# Substitutions in a minibinder against Actinomyces acylphosphatase

The target was acylphosphatase from Actinomyces.

Target sequence: MSTPTGTQPPAPTRTVHALVSGTVQGVGFRYHCAYTAQDLGLVGQVRNLPDGDVEVMAQGAAPDVARLLTWLHHGPRWASVSRVTVTDLRPGALEATGFEITG

Starting binder sequence: SKFEKKVPATFELAKDSKKVLVVLAVQLGGNKYELFPVNPKREEKGDKYEYSTILTAERPGTHSLYIDFLAKNKDGSYEHQVLSYTFEVLNN

A model of the two together, with the target as the first chain:
């Protein structure tokens, strides 16, 4: 959709799926991801995948989603993120009411 | 063999900006893209900081530089903002 900009009237909803690769499991990644997403007012989920990736689904105002995505590549101190792959989903596709760690 | 092109980039932020994070987003096709970290140099330029870097594009296509930071409001509180700059890298 449109490129994120500075503070303005309510921004459109953005919904994303992200796969985070690297040394990202067992390092507090999910906890810090959920904390960051909740602080940004986003809904969705984060979980560890069997292949070692972390999967994130997030929905909210476009600039807040963009902030979470930027954070994902930097991660918490002990993580080493090598790749973040993002897929934009239909806006509003998540029916979540909060942001949870689901696995 | 690896594709590689260098793209110089600069931007300015107010000196009281906080928690500056910069990434390069590269379109992979359709609705997918990949993020790469960017760590620009920072220098004083008058009442602002100028950030500069040479981006390394590892594939052709649409690239967007995202700059995420906390900006200070007039009342002293902070709010997050994202700036973006989009450019095309040609396959030549």
């Amino acid at each position: 959709m449109s490129t994120p900009t500075g503070t303005q009237p309510p921004a459109p909803t953005r919904t994303v799926h992200a796969l985070v690769s690297g040394t990202v499991q067992g390092v507090g990644f999910r906890y810090h991801c959920a904390y960051t997403a909740q602080d940004l007012g986003l809904v969705g989920q984060v979980r560890n995948l069997p292949d070692g990736d972390v999967e994130v689904m997030a929905q909210g105002a476009a600039p807040d989603v963009a902030r979470l995505l930027t954070w994902l590549h930097h991660g918490p101190r002990w993580a080493s993120v090598s790749r973040v792959t993002v897929t934009d989903l239909r806006p509003g596709a998540l029916e979540a009411t909060g942001f949870e760690i689901t696995g | 063999s690896k594709f590689e092109k260098k793209v110089p980039a600069t931007f300015e932020l107010a000196k009281d900006s906080k928690k500056v994070l910069v990434v390069l987003a590269v379109q992979l096709g359709g609705n997918k893209y990949e993020l790469f970290p960017v760590n620009p140099k920072r220098e004083e330029k008058g009442d602002k900081y100028e950030y500069s870097t040479i981006l390394t594009a590892e594939r052709p296509g649409t690239h967007s530089l995202y700059i995420d930071f906390l900006a200070k409001n007039k009342d002293g509180s902070y709010e997050h903002q994202v700036l973006s700059y989009t450019f095309e890298v040609l396959n030549n």

All structures and effects of substitutions were computed predictions, not measurements.

## V82Q

Binder Val82, on strand 7, rested against the target's helical Ala66. With glutamine there, predicted affinity fell sharply, and the starting design remained the parent sequence. The variant could not be placed reliably on the target, perhaps because a polar amide suited the alanine methyl group poorly.

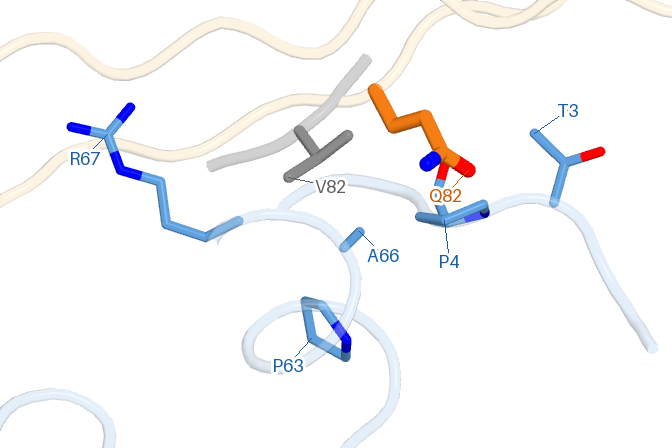
V82Q overlaid on the parent pose, with the old side chain gray, the new one orange and target residues, including Pro63, Ala66 and Arg67, blue. In every panel, a dashed line is a polar contact in that particular model; only those that persist from model to model count as bonds in the text.

## V22E

Binder Val22, on strand 2, only grazed target His74. The glutamate variant was predicted to bind far worse. Its placement was uncertain, and so slight a contact hardly explained the loss; the charge may have disturbed the binder's own fold.

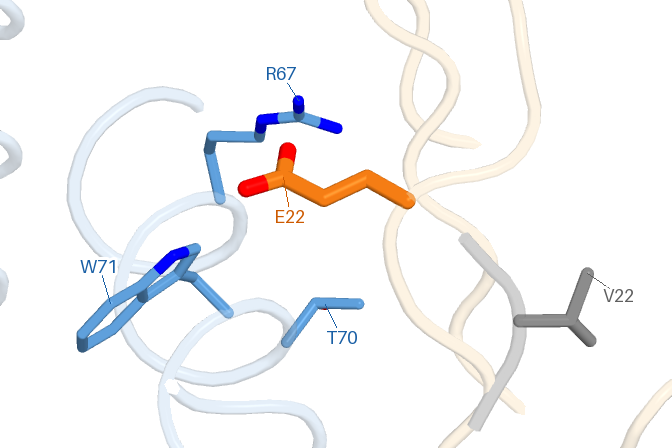
V22E overlaid on the parent pose, with target Arg67, Thr70 and Trp71.

## Q81S

Binder Gln81, on strand 7, had no persistent contact with the target. Serine lowered predicted affinity. No dependable binding geometry emerged, and the contacts offered no explanation.

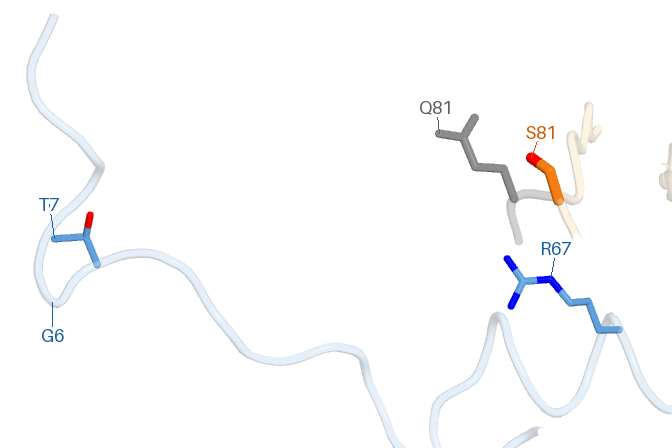
Q81S with target Gly6, Thr7 and Arg67.

## V82I

Isoleucine added one carbon to binder Val82, which lay against target Ala66. The variant was predicted to bind better and became the parent sequence. Ile82 lightly touched both Pro63 and Ala66 of the target, suggesting that a slightly longer aliphatic group reached more of the helix's nonpolar surface.

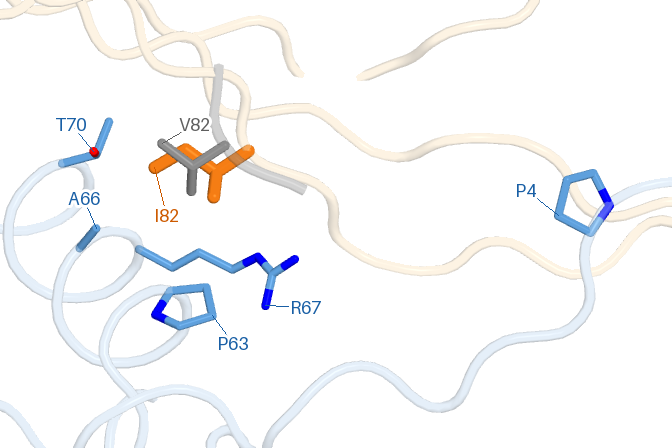
V82I with target Pro63, Ala66, Arg67 and Thr70.

## Y33L

Binder Tyr33, on strand 3, leaned on target Val86 and shared a backbone hydrogen bond with it. Leucine caused a large fall in predicted affinity. The complex had no reliable arrangement. Although leucine could form the same backbone bond, the aromatic side chain may have been needed to support that pairing.

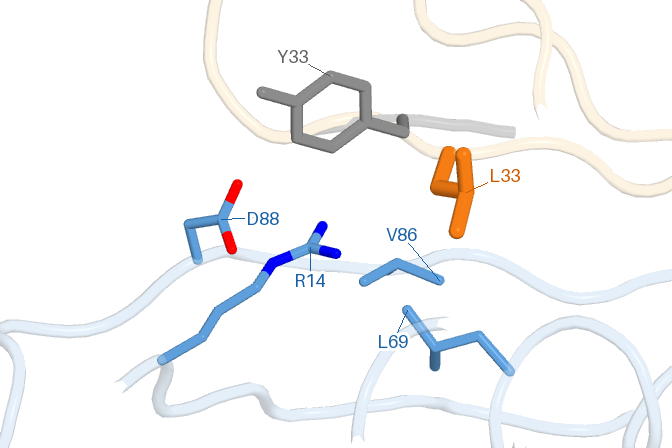
Y33L overlaid on the parent pose, with target Arg14, Leu69, Val86 and Asp88.

## N31R

Binder Asn31, in the loop before strand 3, hydrogen-bonded to the backbone of target Asp88 through both its backbone and its side chain. The arginine variant was predicted to bind much worse. Despite a charge complementary to the aspartate, it found no clear placement; the long side chain may have unsettled the loop.

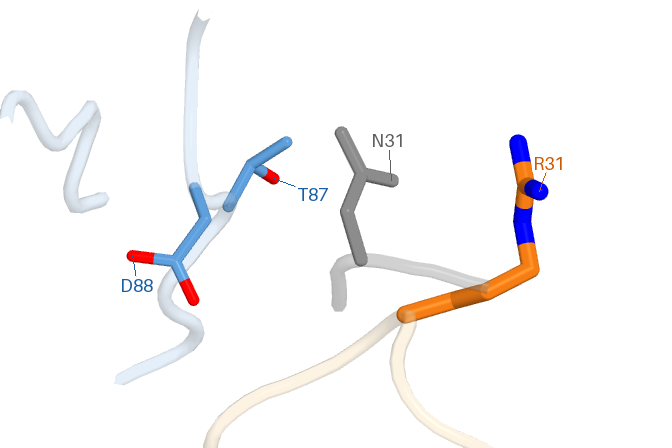
N31R overlaid on the parent pose, with target Thr87 and Asp88.

## S84I

Binder Ser84, on strand 7, made no lasting target contact. With isoleucine, predicted affinity rose greatly, and S84I joined V82I in the parent sequence. Ile84 only brushed target Ala66, but binder Tyr66 gained a hydrogen bond to target Arg14. The benefit may have been partly indirect, with a strand-favoring hydrophobic residue steadying the binding face.

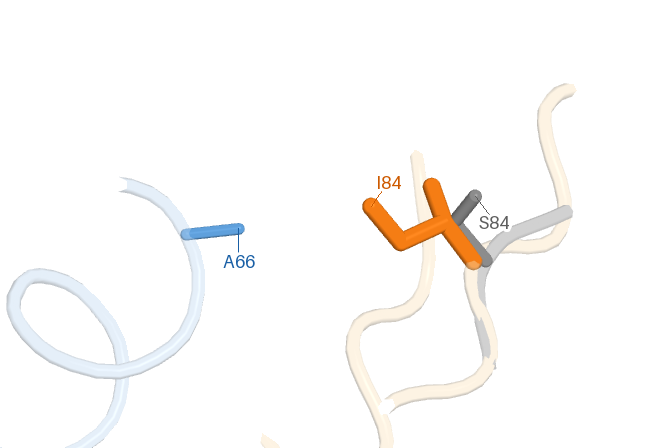
S84I with target Ala66.

## I82W

In the new parent sequence, binder Ile82 sat against target Pro63, Ala66 and Arg67. The tryptophan variant was predicted to bind far worse. Its binding geometry was unresolved, plausibly because the indole was too bulky to fit beside the helix.

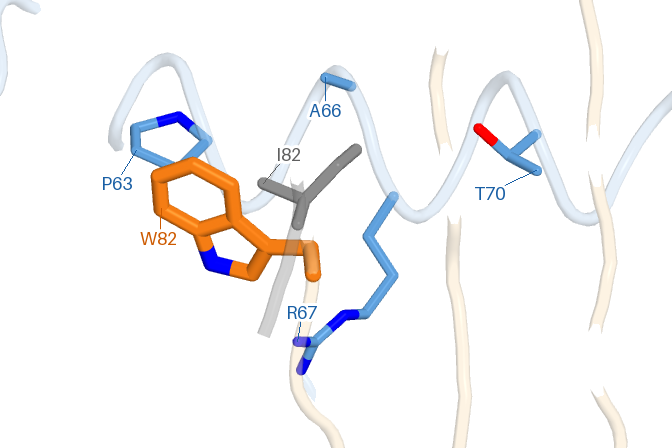
I82W with target Pro63, Ala66, Arg67 and Thr70.

## F36R

Binder Phe36, on strand 3, made marginal contact with target His73. Predicted affinity dropped steeply with arginine. The marginal contact persisted, but binder Glu34 no longer lay against target Thr85. The phenyl ring may have helped hold the strand in position.

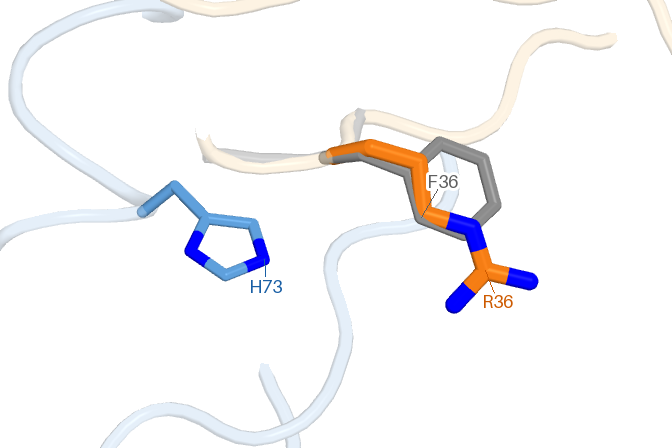
F36R with target His73.

## L35K

Binder Leu35, on strand 3, nestled among target Leu69, Val84 and Val86, while its backbone hydrogen-bonded to target His73 and Val84. The lysine variant was predicted to bind much worse. No trustworthy complex emerged, consistent with the cost of burying a charge in a hydrophobic patch.

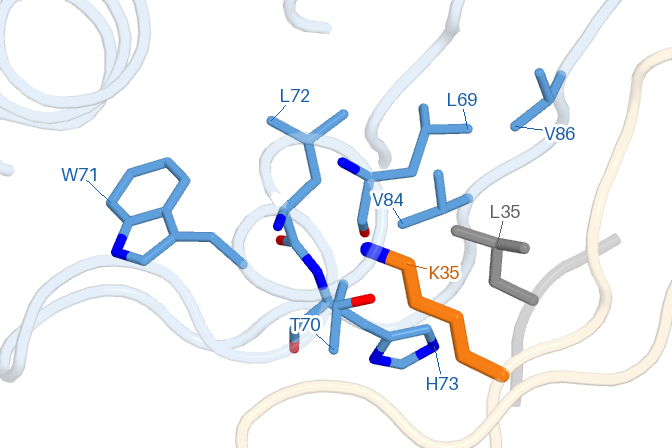
L35K overlaid on the parent pose, with target Leu69, His73, Val84 and Val86.

## I82F

Phenylalanine replaced binder Ile82, which contacted target Pro63, Ala66 and Arg67. Predicted affinity fell substantially. Phe82 kept the latter two contacts but lost Pro63. Binder Asp68 gained a salt bridge to target Arg67, while binder Glu34, Tyr66 and Asp68 lost interactions with target Thr85, Arg14 and Thr70, respectively. As with tryptophan, an aromatic ring probably fitted poorly here.

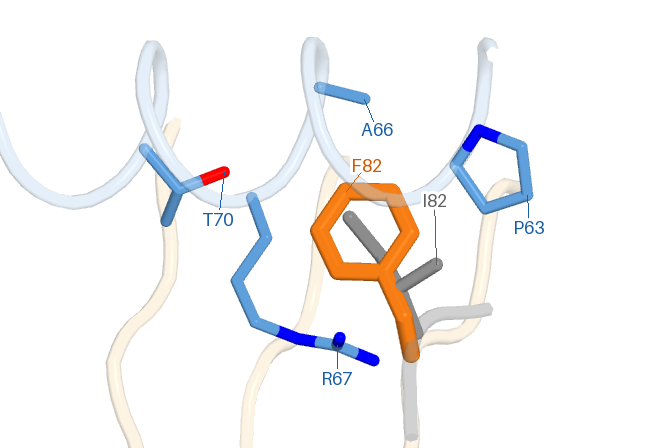
I82F with target Pro63, Ala66, Arg67 and Thr70.

## L35N

Asparagine replaced binder Leu35, the residue covering target Leu69, Val84 and Val86. The variant was predicted to bind far worse and could not be positioned with confidence. Together with L35K, this suggested that the patch required a nonpolar partner, and that merely avoiding charge was insufficient.

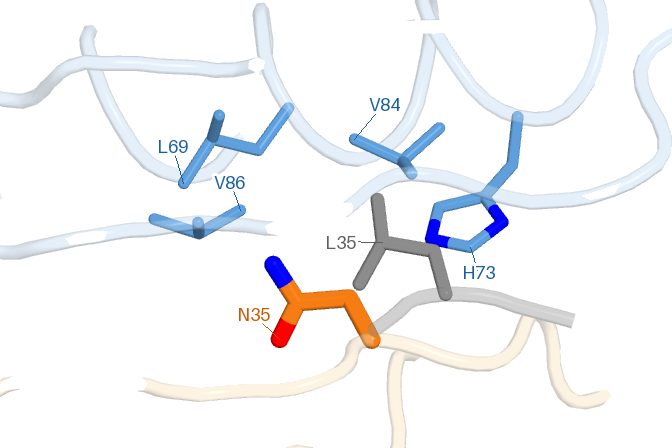
L35N with target Leu69, His73, Val84 and Val86.

## N31F

Binder Asn31 lay against target Asp88 and hydrogen-bonded to its backbone. Phenylalanine left predicted affinity about unchanged, and the parent sequence kept asparagine. Phe31 lost the side-chain hydrogen bond but preserved the backbone pairing and the packing, so the amide appeared dispensable.

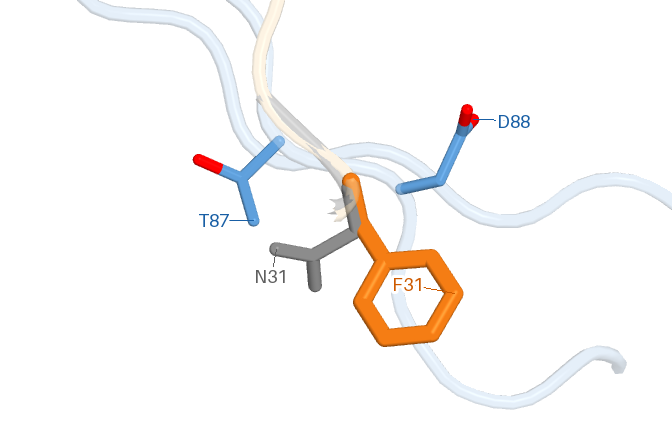
N31F with target Thr87 and Asp88.

## Y66W

Binder Tyr66, on strand 6, hydrogen-bonded to target Arg14 and touched target Ala66. Tryptophan greatly reduced predicted affinity. Trp66 contacted target Leu69 instead, and binder Tyr33 gained a hydrogen bond to target Arg14 and contact with target Val86. Binder Glu34 and Ile82 lost their contacts with target Thr85 and Pro63, respectively, suggesting that the larger ring shifted the interface.

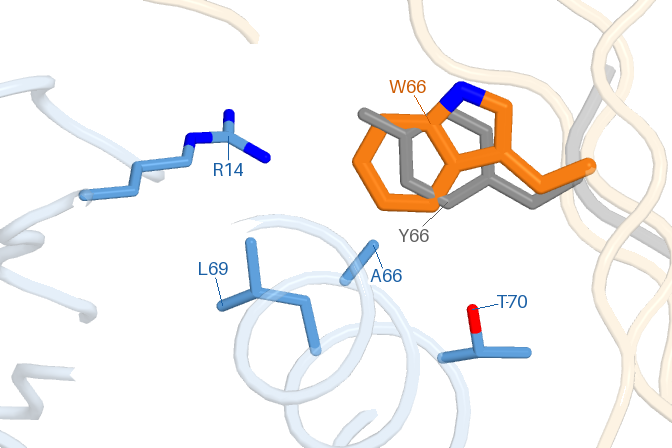
Y66W with target Arg14, Ala66, Leu69 and Thr70.

## E34D

Binder Glu34, on strand 3, lay along target Arg83 and Thr85 and formed a salt bridge with the arginine. The aspartate variant was predicted to bind much worse. Asp34 kept the arginine contacts and exchanged packing against Thr85 for a hydrogen bond. Binder Tyr66 lost its bond to target Arg14, although binder Asp68 gained a salt bridge to target Arg67. With charge conserved, glutamate's greater reach or strand preference probably mattered.

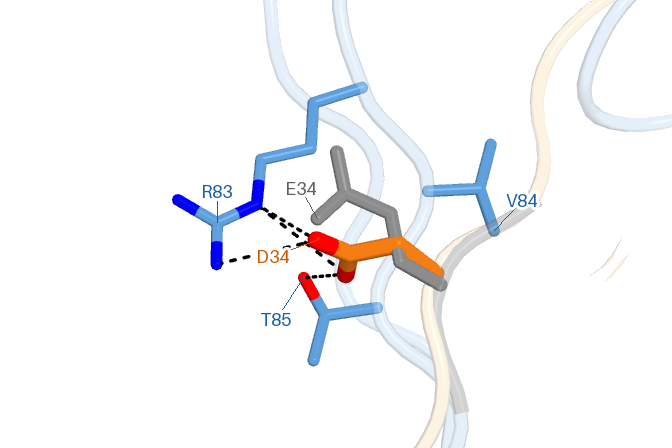
E34D with target Arg83, Val84 and Thr85.

## A25E

Binder Ala25, on strand 2, had no consistent target contact. Predicted affinity rose with glutamate, and A25E was added to the parent sequence. Glu25 formed a salt bridge with target Arg14, the likely source of the gain. Binder Tyr33 also came against target Asp88, while binder His80 lost a backbone hydrogen bond to target Arg67.

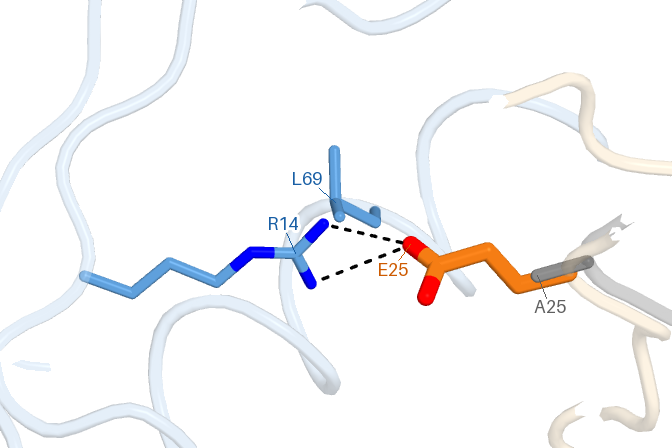
A25E with target Arg14 and Leu69.

## N31I

Binder Asn31 still touched and hydrogen-bonded to target Asp88. The isoleucine variant was predicted to bind far worse and was not retained. Its position on the target was uncertain. Since phenylalanine had been tolerated, neither size nor hydrophobicity alone explained this; branching next to the backbone may have strained the loop.

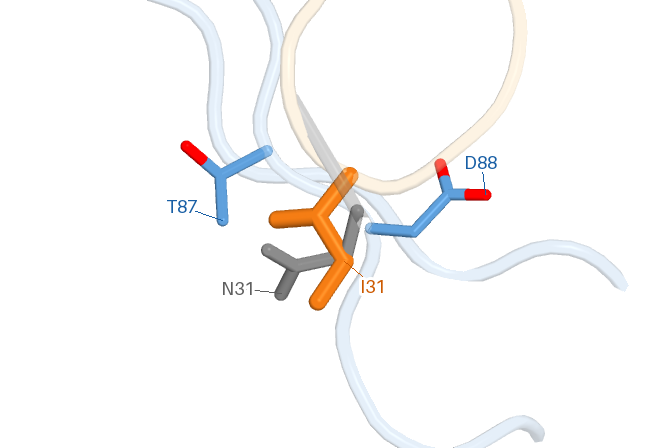
N31I overlaid on the parent pose, with target Thr87 and Asp88.

## The final design and the target's preferences

The best design carried A25E, V82I and S84I. It had a confidently modelled interface and was predicted to bind far better than the starting design.

Final binder sequence: SKFEKKVPATFELAKDSKKVLVVLEVQLGGNKYELFPVNPKREEKGDKYEYSTILTAERPGTHSLYIDFLAKNKDGSYEHQILIYTFEVLNN

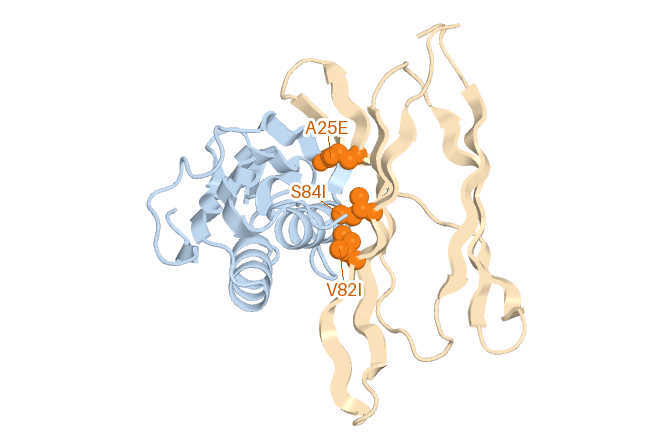
The final complex, with the target pale blue, the binder pale orange and the side chains from A25E, V82I and S84I as orange spheres.

The predictions favored a binder whose strand 3 and preceding loop paired with the target backbone at Val84, Val86 and Asp88. Along this stretch, they preferred hydrophobic Leu35 against target Leu69, Val84 and Val86, the long acidic Glu34 beside target Arg83, and aromatic Tyr33. Binder position 31 accepted asparagine or phenylalanine.

Near the target helix bearing Ala66, the predictions favored isoleucine at binder positions 82 and 84. Target Arg14 was best served by a salt bridge from Glu25 and a hydrogen bond from Tyr66. Other binder contacts, including Leu21, Val23, Asp68 and His80, were not tested by substitution.

The predictions argued against polar or aromatic residues at binder position 82, polar or charged residues at 35, and arginine or isoleucine at 31. They also disfavored shortening Glu34, enlarging Tyr66 and exchanging Tyr33 for leucine. Binder Val22, Phe36 and Gln81 were each preferred to the replacement tried, so little contact with the target did not make a position safe to change.